# Nanobody substitutions at a helical face of CheX

Target, the chemotaxis protein CheX from Verrucomicrobiae: MIDDLEELVKAAVGEVFSTMLAQQIEPEPPNSPVVNGDATIAGSVGFIGNLTGIVYLYLPQGFAVRLTEKLLGISPQSVESEELVNDSVGELTNMVVGHLKSRLSDRGRSCVMTIPSIVRGTNFCIEPVSSTIRRLLTFRSHEHQVVVEILMRPDTSS

Starting nanobody (VHH): QVQLQESGGGLVQPGGSLRLSCAASGRPYKFLGSGWFRQAPGKGREFVASIASFGGSTDYTDSVKGRFTISRDNAKNTMYLQMNNLKPEDTATYYCARGLFSTLPYDGGRYTHWGQGTQVTVSS

The site is mostly helical, with exposed leucines and methionines beside the acidic target residues D87 and E91. In the binder's CDR1, Y29 rests on target I74, K30 lies along target K70 to G73, and L32 meets target L71 and E91. F54 in CDR2 covers target M20 and M95. In CDR3, L100 and F101 converge on target L72, S102 hydrogen-bonds to target E91, and R110 forms a salt bridge with target D87.

All structures and binding changes here are a computational model's predictions, not experimental observations. Numbering is sequential along each chain and follows no antibody scheme. Every substitution is in the binder, and each mutant is compared with the baseline, the best design up to that point.

## CDR3 at target L72

L100M reduces predicted binding. The CDR3 leucine sits against target L72, whereas the methionine mutant cannot be placed reliably, so its contacts are unknown. A branched side chain may fit this spot better than a longer, more flexible one.

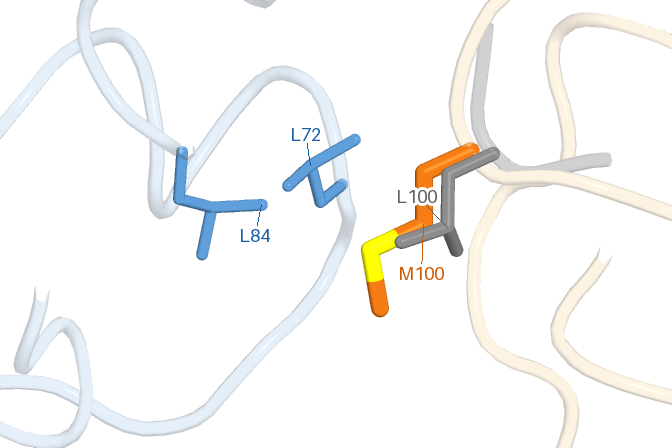
L100M beside target L72 and L84, with the old side chain in gray, the new one in orange and target residues in blue. Here and below, any dashes link polar atoms that lie close in one sampled model; the description keeps to bonds found in a majority of the models.

With F101Y, predicted affinity is far lower. In the baseline, F101 nestles among target L72, L84, D87, S88 and E91. The mutant has no dependable pose, but tyrosine adds only a hydroxyl, which suggests that this niche lacks either room or a hydrogen-bond partner for it.

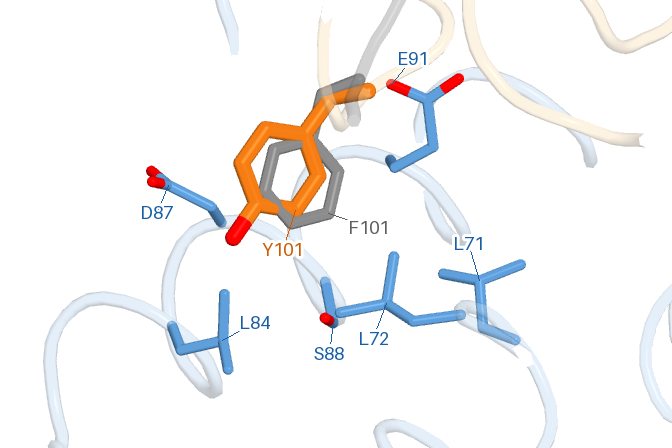
F101Y, overlaid on the baseline pose, among target L71, L72, L84, D87, S88 and E91.

## The three CDRs and the interface margins

K30N+F54Y+T103I improves predicted binding and becomes the baseline. In CDR1, K30 hydrogen-bonds to the backbone of target K70 and touches L71, L72 and G73. The shorter N30 bonds to the backbone of target L71 instead, keeping both the packing and the backbone-to-backbone bond with L72. Y54 covers target M20 and M95 just as phenylalanine does. In CDR3, T103 only grazes target E91 and N94, while I103 reaches target P116, a suitable partner for a nonpolar side chain. The gain cannot be assigned to any one substitution.

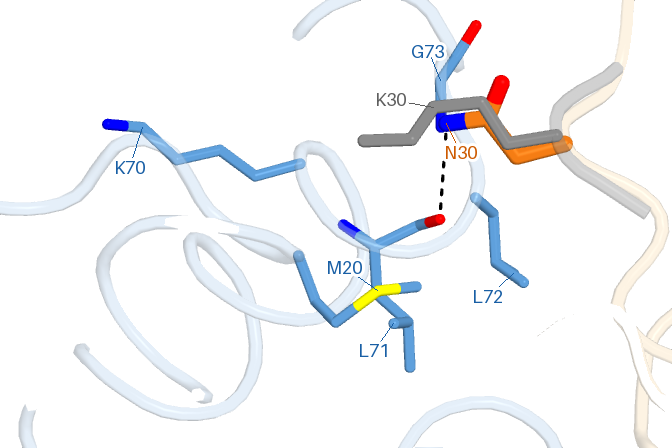
K30N with target M20 and the stretch from K70 to G73.

Adding G33I increases predicted affinity, and the substitution is kept. Neither glycine nor isoleucine at this CDR1 position makes a lasting target contact, but binder Y54 now also leans on target V16. The bulkier, less flexible residue may steady the neighbouring loops, an indirect effect that the contacts do not establish.

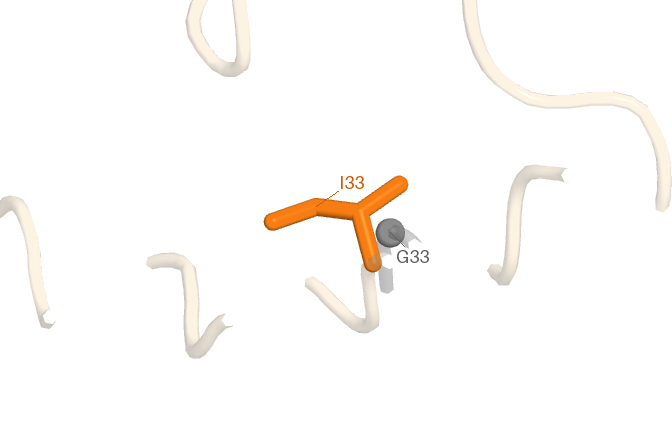
G33I, with no target residue close enough to be drawn.

The predicted effect of Y106D is positive, so it joins the baseline. This CDR3 position has no steady hold on the target before or after. Elsewhere, binder Y54 gains a hydrogen bond to target E15, L100 recovers its starting contact with target L72, and I103 picks up target D87, while F101 loses target E91. Exchanging an aromatic ring for a small charged group perhaps lets CDR3 settle differently.

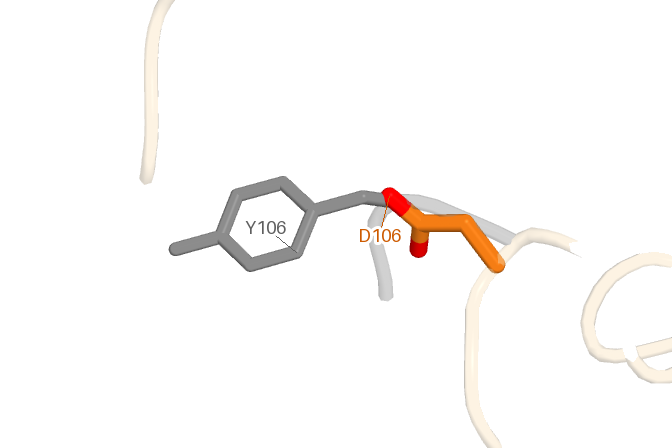
Y106D, with no target residue near enough to appear.

## CDR1, CDR2 and the contacts around target E91

Y29F+L32Y+I103M lowers predicted affinity sharply. In the baseline, Y29 touches target I74 and L32 lies against target L71, E91 and M95. Binder I103 spans target D87, G90, E91, N94 and P116, and its backbone hydrogen-bonds to E91. The mutant yields no trustworthy complex. Crowding by the larger Y32 or a looser fit of M103 is plausible, but neither can be separated from the hydroxyl lost at position 29.

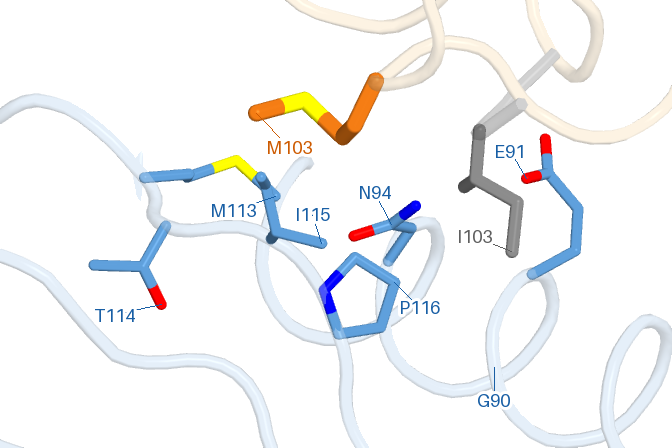
I103M near target G90, E91, N94 and M113 to P116.

For Y29E+Y54L+I103W, the predicted effect is strongly negative. A charge replaces the ring on target I74, leucine cannot make the hydrogen bond from binder Y54 to target E15, and a bulky indole replaces the isoleucine between target E91 and P116. Any of these could contribute, and the mutant's placement is too uncertain to tell which.

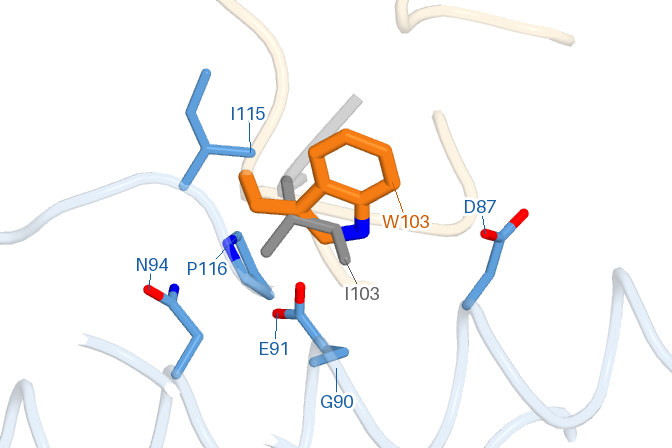
I103W with target D87, G90, E91, N94, I115 and P116.

Predicted affinity decreases with S102Q. The CDR3 serine hydrogen-bonds to target E91 through both its backbone and its side chain, while glutamine retains only the backbone bond. Glutamine is also a donor, so the likely problem is reach: the short serine puts its hydroxyl at the right distance from the carboxylate.

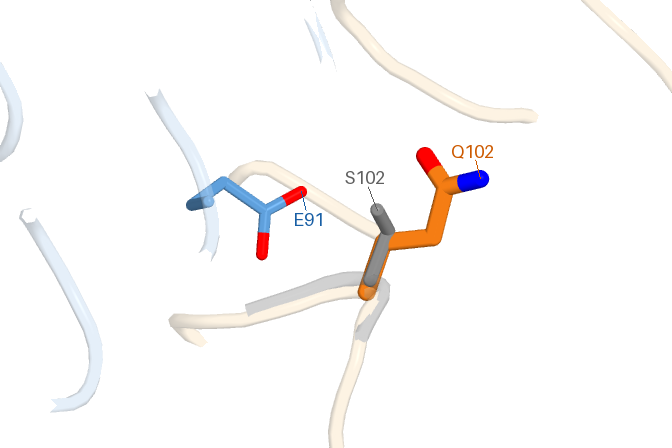
S102Q next to target E91.

N30I greatly reduces predicted binding. Binder N30 hydrogen-bonds to the backbone of target L71, and it both touches target L72 and pairs with its backbone. No reliable arrangement emerges for I30. Its side chain cannot donate a hydrogen bond, and its branching close to the main chain may also disturb the pairing with target L72.

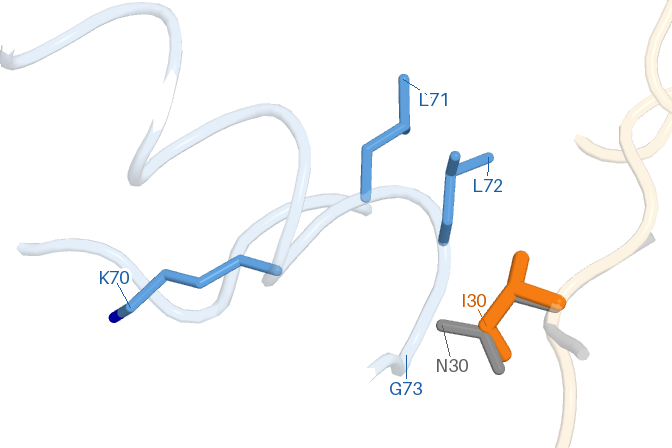
N30I, superimposed on the baseline pose, beside target K70, L71, L72 and G73.

## The methionine patch and the niche at target L84

Y54R has a large negative predicted effect. The CDR2 tyrosine lays its ring over target V16, M20 and M95 and hydrogen-bonds to target E15. Arginine could in principle pair with that glutamate, but the model finds no convincing binding mode. A charged side chain is probably a poor cover for this largely nonpolar patch.

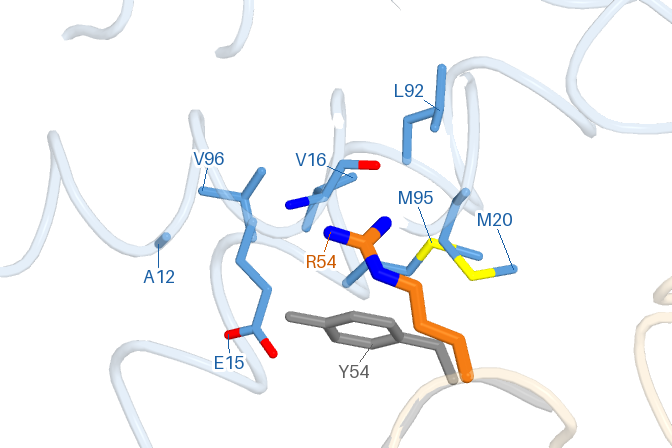
Y54R, overlaid on the baseline pose, with target residues including E15, V16, M20 and M95.

Predicted affinity is much lower for F101N. The baseline ring contacts target L72, L84, D87 and S88, and the mutant's own contacts remain unresolved. A small polar amide would be expected to leave the two target leucines poorly covered and to be costly to remove from water.

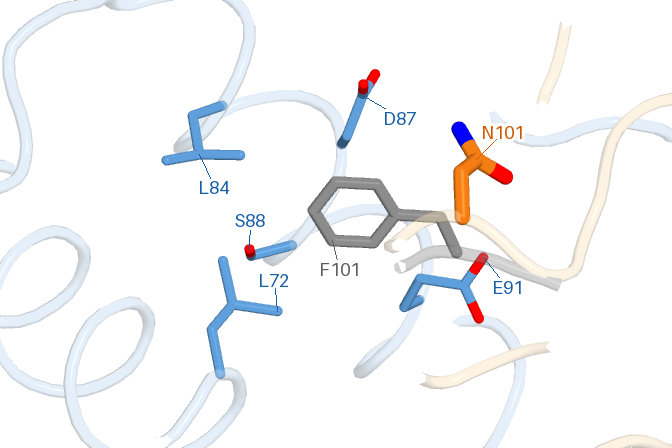
F101N among target L72, L84, D87, S88 and E91.

With Y54A, predicted binding is reduced. Alanine still touches target M20 and M95, but the contact with target V16 and the hydrogen bond to E15 are gone. The loss is milder than with arginine, consistent with a patch that accommodates a small nonpolar residue but gains from tyrosine's longer reach.

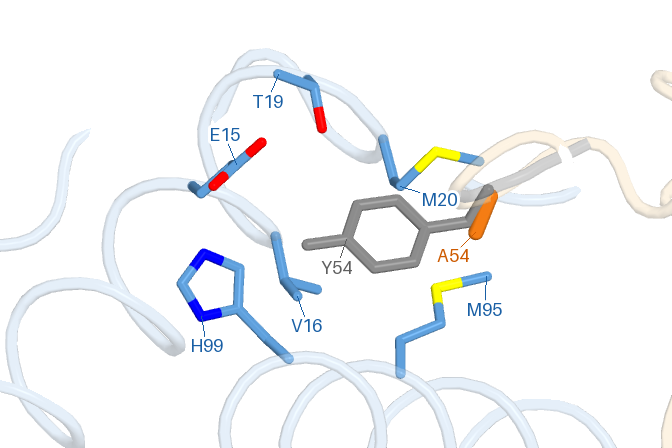
Y54A facing target E15, V16, T19, M20, M95 and H99.

F101T brings a steep decrease in predicted affinity. The ring between target L72, L84, D87 and S88 is removed, and the model cannot settle on a position for the mutant. Threonine is probably too short and too polar to fill the space. Together with the tyrosine and asparagine mutants, this points to a preference for a large, wholly nonpolar side chain.

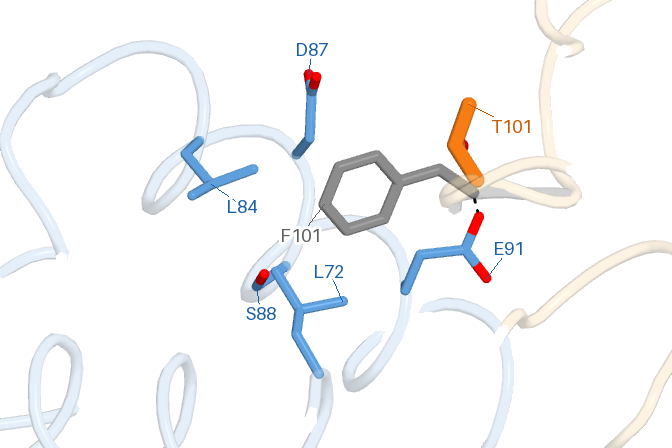
F101T with target L72, L84, D87, S88 and E91.

## CDR2 with its neighbouring loops

Predicted binding is greatly reduced in N30R+Y54F+L104G. R30 keeps the packing and backbone pairing with target L72, but trades asparagine's bond to target L71 for one to the backbone of target M20, which it also touches. F54 still covers target V16, M20 and M95 and meets E15 without a hydrogen bond. In CDR3, L104 only brushes target D87, and G104 has no persistent contact.

Binder F101 meanwhile regains target E91, and I103 loses target D87. Much of the interface survives, so the contacts explain the size of the loss only in part. The missing tyrosine hydroxyl and a more flexible CDR3 are both possible causes.

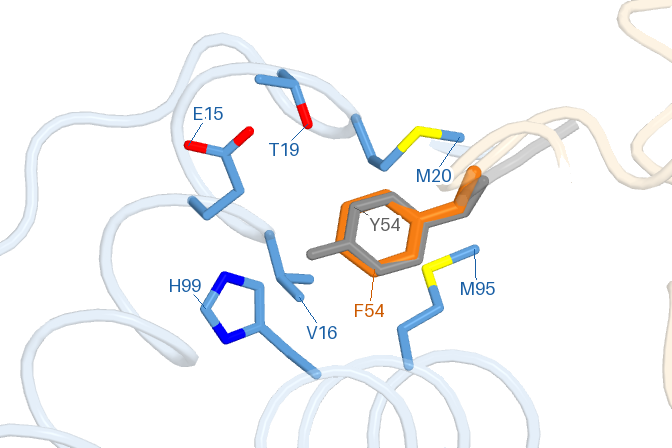
Y54F against target E15, V16, T19, M20, M95 and H99.

Y54E+F101L+L104R gives far lower predicted affinity. E54 brings a negative charge to the position that bonds to target E15 and covers the methionines. L101 offers less surface than phenylalanine to target L72 and L84, and R104 replaces a leucine that hardly reaches target D87. Charge repulsion and poorer packing are reasonable guesses, but no credible pose confirms them, and the substitutions cannot be judged separately.

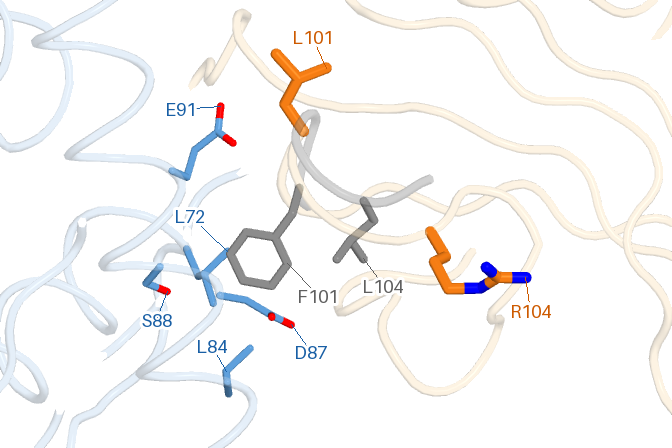
F101L+L104R with target L72, L84, D87, S88 and E91.

F101Y, now made on the current baseline, again has a strongly negative predicted effect. Phenylalanine here contacts target L72, L84, D87 and S88, and the tyrosine mutant once more lacks a well-defined complex. The same result in two backgrounds suggests that the hydroxyl itself is poorly tolerated.

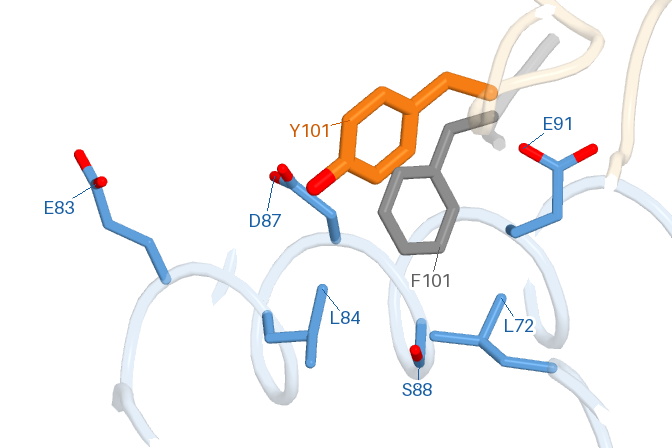
F101Y, laid over the baseline pose, among target L72, E83, L84, D87, S88 and E91.

With Y54T+L100I+F101Y, predicted affinity decreases greatly. T54 lacks the ring that spans target V16, M20 and M95, I100 shifts the branch point of the side chain on target L72, and Y101 adds its hydroxyl near target L84. The new contacts cannot be assigned with confidence. F101Y alone causes a large predicted loss, so this mutant says little about the other two substitutions.

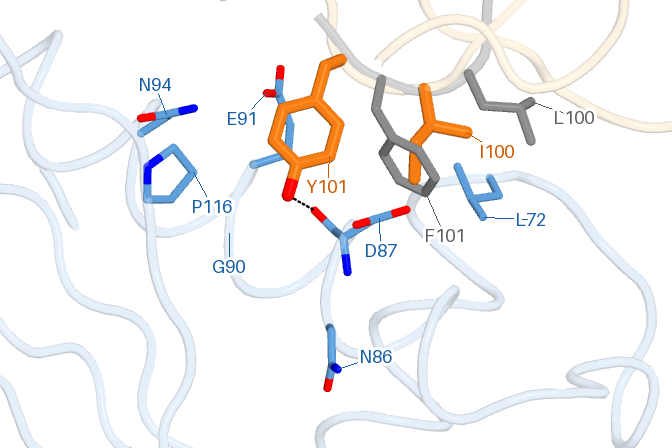
L100I+F101Y with target L72, N86, D87, G90, E91, N94 and P116.

## The whole interface

The best design carries K30N+G33I+F54Y+T103I+Y106D. Its predicted affinity is far higher than that of the starting nanobody, and its interface is modelled with moderate confidence.

Final sequence: QVQLQESGGGLVQPGGSLRLSCAASGRPYNFLISGWFRQAPGKGREFVASIASYGGSTDYTDSVKGRFTISRDNAKNTMYLQMNNLKPEDTATYYCARGLFSILPDDGGRYTHWGQGTQVTVSS

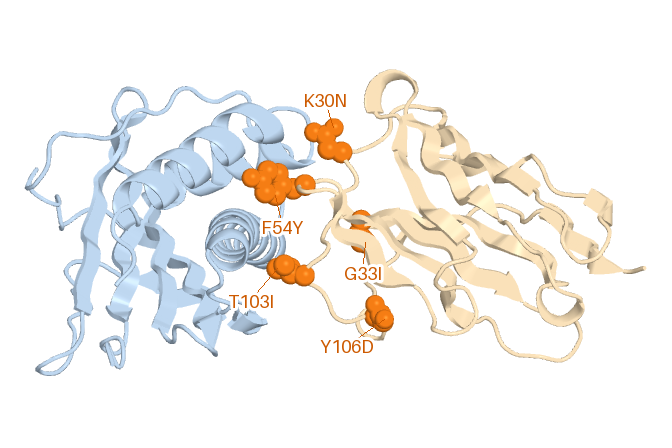
The final complex, with the target in pale blue, the binder in pale orange and the side chains that differ from the start as orange spheres.

The predictions favor nonpolar packing held in register by well-placed hydrogen bonds. In CDR3, that means leucine at 100 on target L72, phenylalanine at 101 between target L72 and L84, and serine at 102 bonding to target E91. In CDR2, tyrosine at 54 covers target V16, M20 and M95 while reaching E15. In CDR1, asparagine at 30 suits the target backbone at L71 and L72.

Binder Y29, L32 and I103 also carry the interface, although their substitutions are tested only in combinations. Binder I33 and D106 each improve predicted binding without a steady target contact, so positions beside the interface matter too.

The predictions argue against a hydroxyl or a small polar residue at binder position 101, arginine or alanine at 54, isoleucine at 30, and the longer methionine at 100 or glutamine at 102.